# Minibinder design review: acyl-CoA thioester hydrolase YbgC

Target, YbgC from Bacillota: MFLKPYIRTAYYYETDQMAIIHHSNYIRWMEEARLDLLNQIGLNYRSIEQANLLIPVLSVSCNYQTLVHYDDTIVIETELEQFNGLRFTLSYKIYSKDRTILHATGSSSHCFLDKNFKPVRLKKDYPVIYQTLLELQNNSIQN

Starting binder, 64 residues: GNPPLHRPLTPEDLLEIMRNINEEGGYSKDDVEYWVEFFQDVLPDLEFSLEEIDGQYYIGVRPR

Folding the sequences together gives this model.
């Protein structure tokens, strides 16, 4: 499976009123990249809603390396680092347009609940989603 | 509505989910064993166990 990185422009409204992107926006960018990755593997919002599945966030982190200025184009590479059937962990690398400069790295962790807020048995009750995540973990070729 | 992919789930939220499962009751041993494994994975600083009281199964929790 070939997965495309997430690409976007850093906008002026995301700055700290100077030219530098406020650090909180990196978390929002990682969210956008996560949704884009999930969409590419068939786990878009519609599919998740139809399955009565919730995928909440347990944690998120970001380590800043170099500053991003408004009007910069950034490239976000997202990888599935771990999936144990109960939760999954994503990693993020935020690069300059030509990928020569690393701006930040990040991670996030997620679990699965049903609409009644009970932890789901993904392998048993959502076998297609379970298999998709296993295959993504084993065959990620983003890069 | 889209909030499920973005909602943070705090340790307090996780414990409330556990308590709601226990309050409902009537779940199989296999289901409760699965949930013990889940809570142990997502809250590693606490200790979770399968408890049986009067033929019913519950999730026990205690400090480590």

The site includes target Y45, the stretch P56–L58, a patch at N84, L86 and R87, and the segment C111–R121. The binder's N-terminal loop sets L5 against Y45 and hydrogen-bonds to the V57 backbone through R7 and L9. Its first helix meets target K118, and its second lies across L86, P119 and R121.

All structures and effects on binding described here are computed, with none measured. Each trial mutates the reference, the best binder so far.

## Trial 1

R7→M, W35→L and E37→L are predicted to be harmless, and the reference stays. M7 keeps the backbone bond to target V57 and adds contact with P56 and F117. The leucine at binder position 35 loses tryptophan's hydrogen bond to target P119, so gains and losses may cancel.

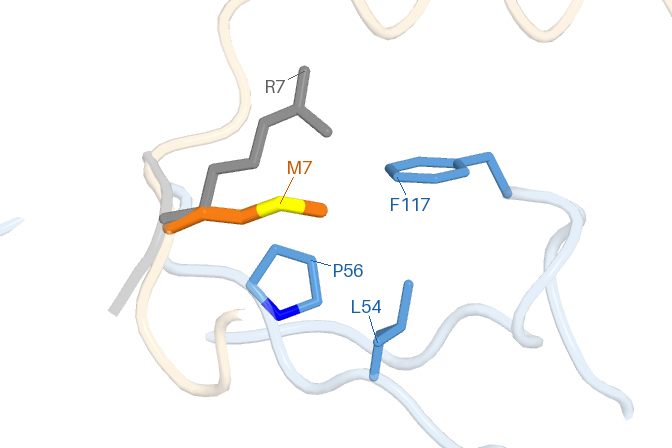
R7→M near target L54, P56 and F117, with the old side chain gray, the new one orange and target residues blue. Each close-up shows one of several predicted models, with close polar atoms joined by dashes; the text counts only contacts that most of the models share.

## Trial 2

With L5→Q, W35→N and F38→M, the design ranks far worse. Q5 trades hydrophobic contact with target L35 and Y45 for contact with L54 and a hydrogen bond to the L53 backbone. N35 loses the bond to target P119, and M38 leaves C111. Reduced nonpolar packing is a plausible cause.

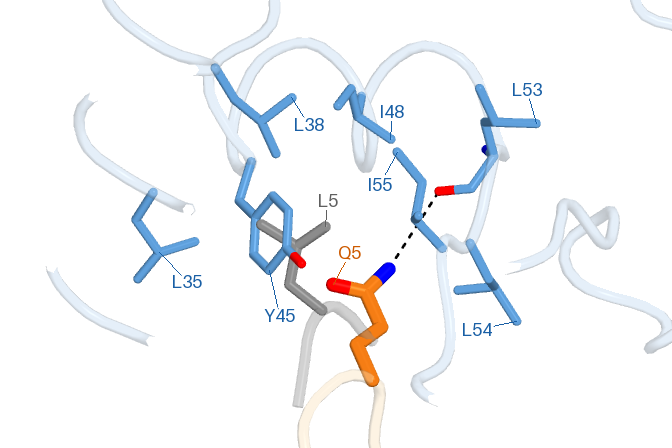
L5→Q among target L35, Y45, L53 and L54.

## Trial 3

N2→A, E24→D and D41→N leave the prediction about level and are not kept. The shorter D24 still pairs with target K118. N41 loses the salt bridge to target R87 but makes a backbone hydrogen bond there, suggesting that this charge is dispensable.

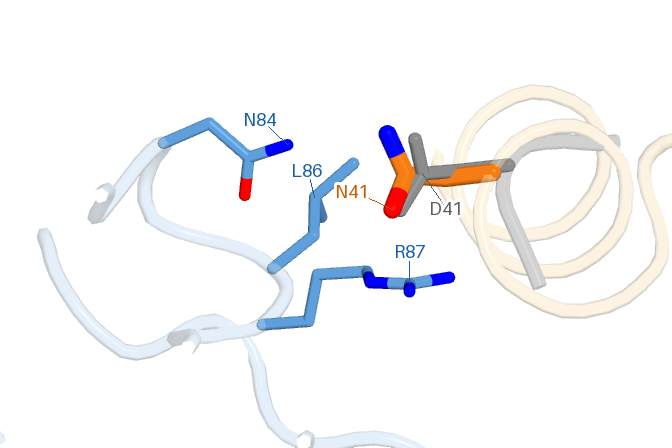
D41→N beside target N84, L86 and R87.

## Trial 4

P8→F, L9→D and I21→W rank about the same, so the reference stands. The binder shifts, and D9 disengages from the target. F8 now covers target P56, L113 and F117, while W21 lies against K118 and P119 and bonds to the F117 backbone. The new rings may compensate for the lost leucine.

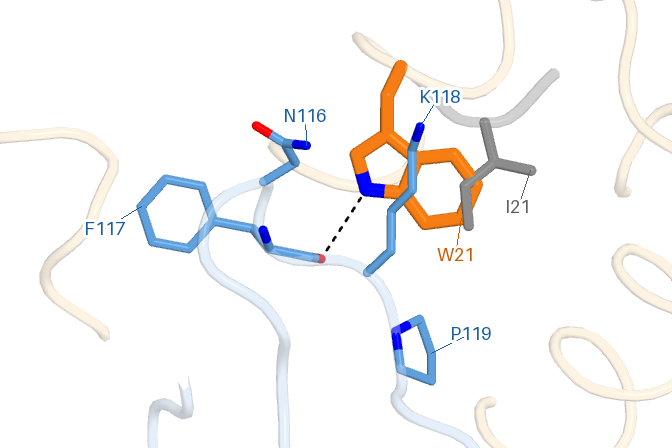
I21→W beside target F117, K118 and P119.

## Trial 5

P8→V, Y27→H and Y34→F come out ahead in the prediction and form the new reference. Lacking a hydroxyl, F34 gives up the hydrogen bond to target V120, but it adds P119 to its contacts with L86, V120 and R121. H27 largely releases target K118, and V8 only grazes V57. A purely nonpolar ring may suit position 34, though its effect is not isolated.

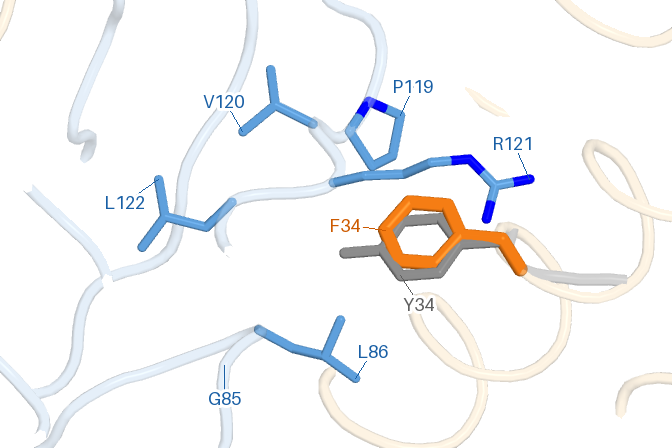
Y34→F among target L86, P119, V120 and R121.

## Trial 6

V8→I, L9→F and F34→Y are expected to reduce affinity sharply. Y34 regains the bond to target V120, F9 exchanges target L58 for F117, and I8 remains peripheral. The hydroxyl may cost more to bury than its bond repays, or the ring at position 9 may fit poorly.

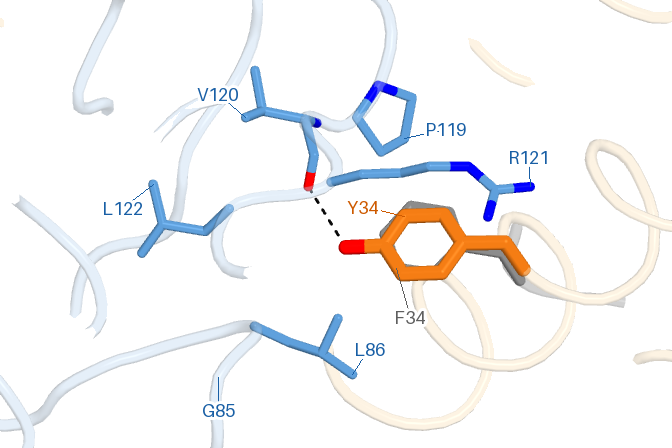
F34→Y with target L86, P119, V120 and R121.

## Trial 7

The predicted effect of P3→F, M18→R and K29→R is neutral, and they are not carried forward. None of these positions holds a lasting contact with the target before or after, which fits the result.

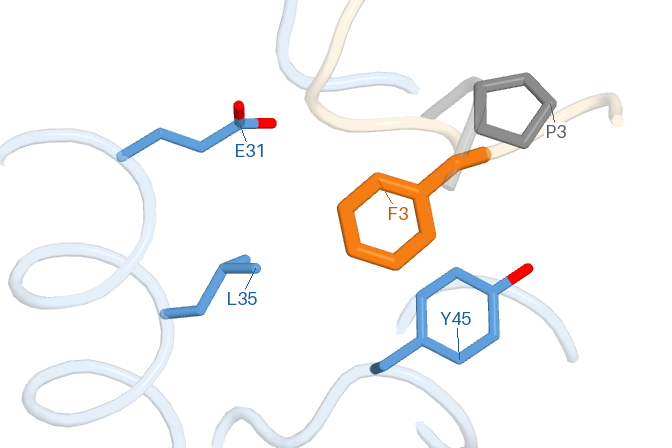
P3→F with target E31, L35 and Y45.

## Trial 8

I17→L, I21→R and W35→Y rank level with the reference, which is retained. Binder residue 17 moves from target F117 to L113, while R21 hydrogen-bonds to the F117 backbone. Y35 rests on target P119 as tryptophan does, so a smaller ring appears sufficient.

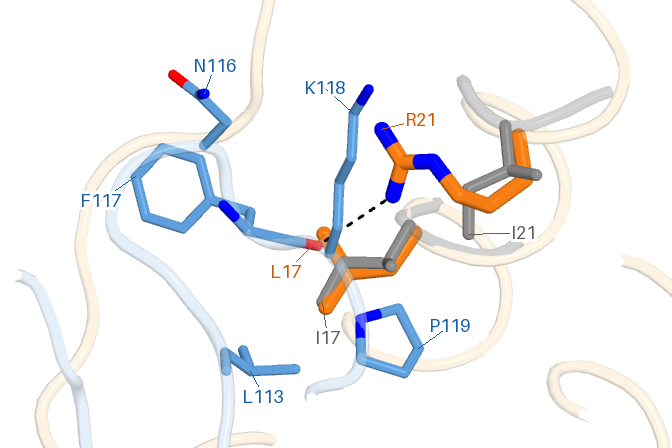
I21→R and I17→L near target L113, F117 and K118.

## Trial 9

L9→N, D31→L and F34→K are predicted to be very harmful. The binder cannot be placed reliably, so its new contacts are unknown. The mutations remove the acid paired with target R121 and the hydrophobic side chains facing L58 and L86, probably undermining both loop and helix.

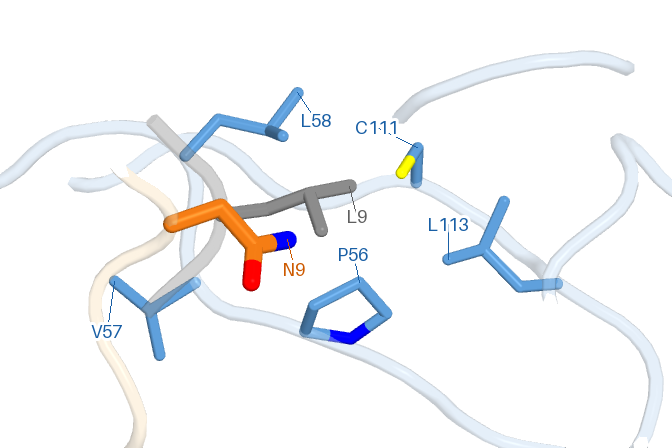
L9→N with target P56, V57, L58 and L113.

## Trial 10

The design carrying W35→F, F38→L and D41→E comes out behind in the prediction. F35 still meets target P119, and E41 preserves the polar links to N84 and R87. Binder L38 keeps target P119 but exchanges C111 for L86, making the lost ring at 38 a reasonable suspect.

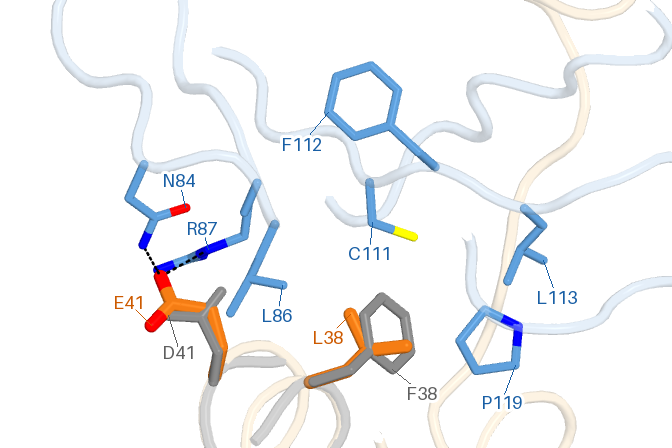
D41→E and F38→L near target N84, L86, R87, C111 and P119.

## Trial 11

I17→V, I21→M and D31→A have a negative predicted effect. V17 retains target F117 and M21 rests against P119, but A31 cannot form the salt bridge to R121. Binder D30 takes up that pairing, apparently without making up for the combined changes.

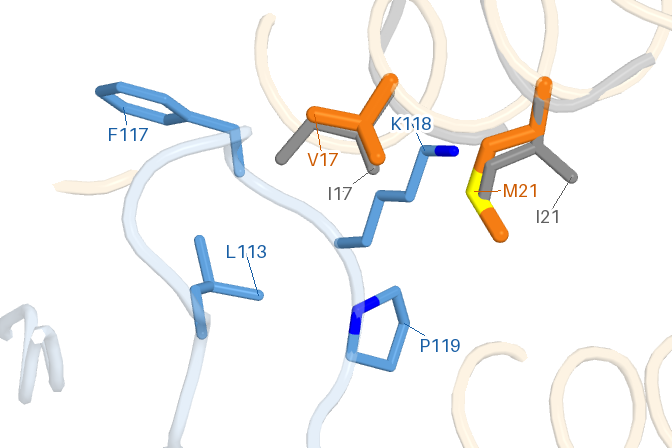
I17→V and I21→M beside target F117, K118 and P119.

## Trial 12

L9→Q, L14→V and F34→M rank far worse. Q9 keeps the backbone bond to target V57 but loses L58 and L113, and V14 no longer brushes L58. M34 loses target P119 and V120. Backbone pairing seems insufficient when the hydrophobic cover thins in both places.

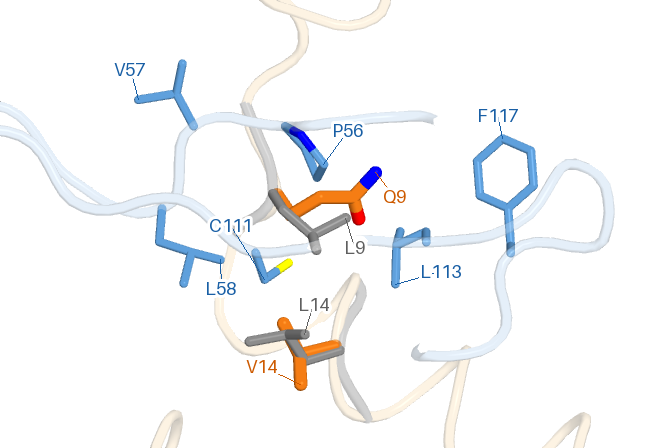
L9→Q and L14→V near target P56, V57, L58 and L113.

## Trial 13

H6→K, L9→F and D41→W are expected to reduce affinity. K6 loses a hydrogen bond to target E31, and W41 forfeits the polar links to N84 and R87. F9 again reaches target F117 at the expense of L58. Both designs with F9 fall behind, hinting that shape matters here as well as hydrophobicity.

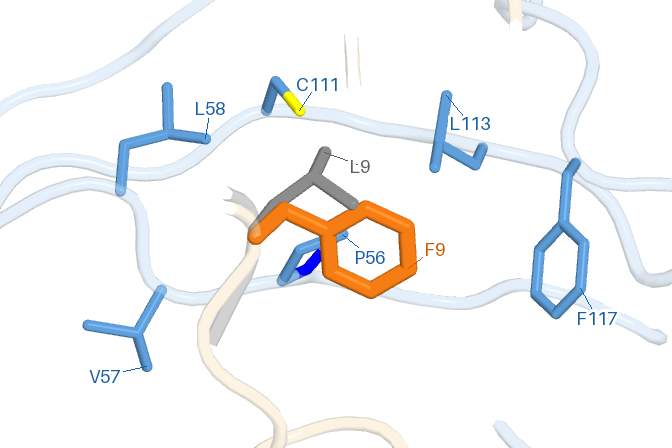
L9→F among target P56, L58, L113 and F117.

## Trial 14

For L5→R, D31→P and F38→L, the predicted effect is strongly negative. R5 keeps target Y45 but loses L35, I48 and I55, a nonpolar group ill suited to a charge. P31 removes the salt bridge to target R121 and may disturb the second helix. Binder L38 again loses target C111.

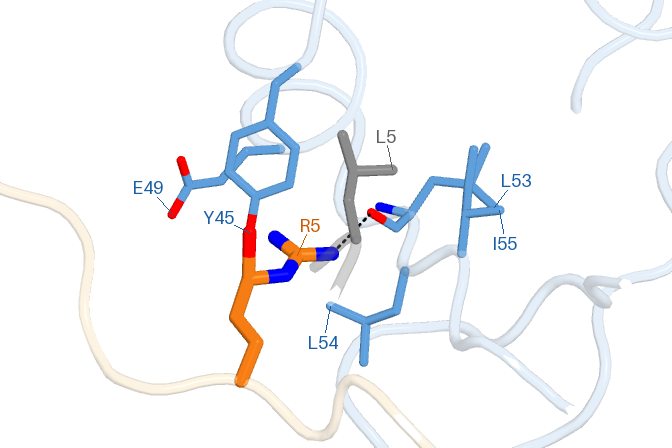
L5→R near target Y45, E49 and I55, with the old binder laid onto the new pose.

## Trial 15

M18→R, W35→Y and R64→K are predicted to be helpful, and this design becomes the reference. Y35 maintains contact with target P119, while R18 and K64 make no lasting target contact. The contacts do not explain the gain, and the first two mutations each appear earlier in a neutral trial.

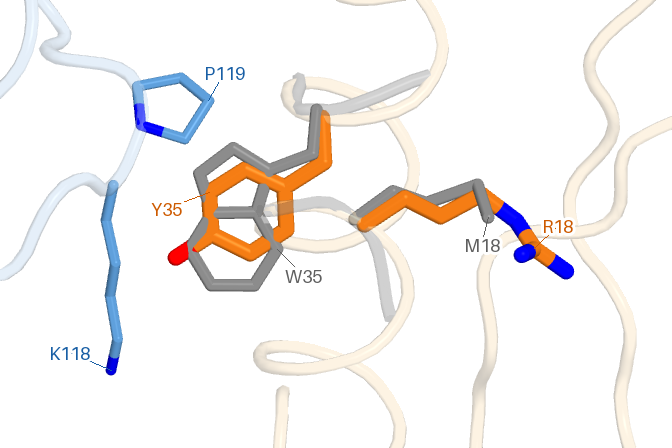
W35→Y and M18→R with target K118 and P119.

## Trial 16

N2→H, F34→L and F38→M come out far behind in the prediction. L34 only skims target N84 and L86, and M38 moves from target C111 and P119 to L58 and R87. H2 stays off the interface. These nonaromatic side chains seem unable to replace the broad rings around P119.

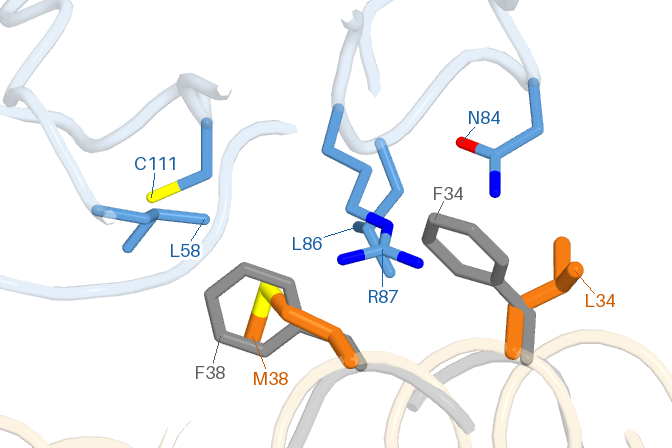
F38→M and F34→L near target L58, L86, R87 and C111, with the old binder laid onto the new pose.

## Trial 17

E24→A, F34→N and K64→R are expected to reduce affinity greatly. A24 loses the salt bridge to target K118, and N34 retains only R121, giving up L86, P119 and V120. Binder residue 64 stays clear of the target. The lost ring probably matters, although the lost acid may contribute.

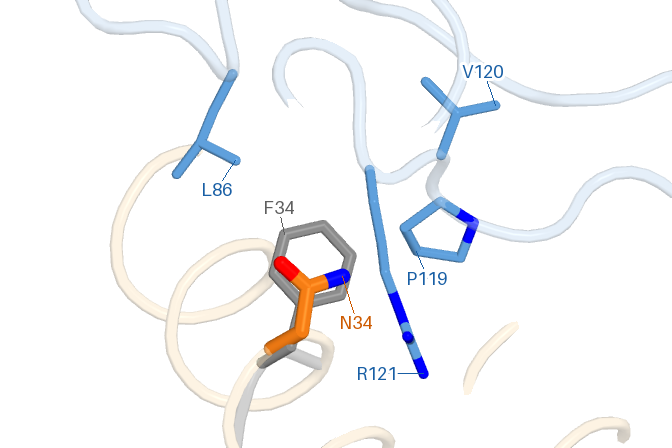
F34→N with target L86, P119, V120 and R121.

## The resulting design

The best design comes from trial 15: GNPPLHRVLTPEDLLEIRRNINEEGGHSKDDVEFYVEFFQDVLPDLEFSLEEIDGQYYIGVRPK

It carries P8→V, M18→R, Y27→H, Y34→F, W35→Y and R64→K. It ranks far better than the start, and its interface is predicted with confidence.

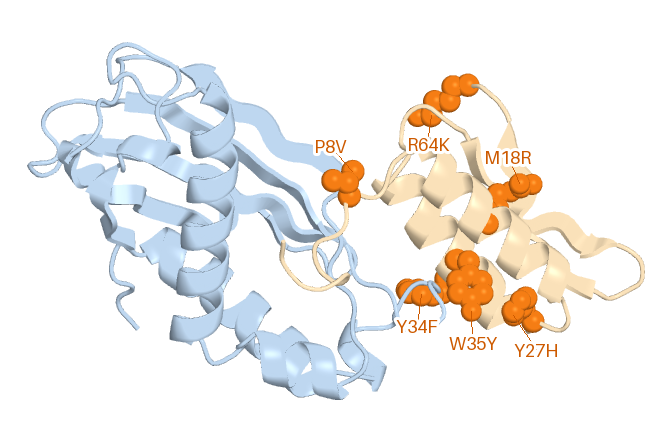
The final complex, with the target pale blue, the binder pale orange and side chains that differ from the start as orange spheres.

## What the target wants

Mutations come in groups, so preferences at single positions are inferences. In the binder's loop, the predictions favor leucine at 5 against target Y45, backbone pairing from 7 and 9 to V57, and leucine at 9 over P56, L58 and L113. On the second helix they favor phenylalanine at both 34 and 38, covering target L86, C111 and P119–R121. Binder position 35 is more permissive, with tyrosine in the best design.

Around this core, the favored design pairs acids with the target's basic residues: E24 with K118, D31 with R121, and D41 with R87. Every design lacking D31 falls behind, whereas aspartate at 24 and asparagine at 41 are tolerated.

The predictions disfavor nonaromatic residues at binder positions 34 and 38, polar or charged residues at 5, and loss of the acid at 31. They also argue against aromatic or polar replacements for L9, whose loss is tolerated only in a shifted pose with new rings at 8 and 21.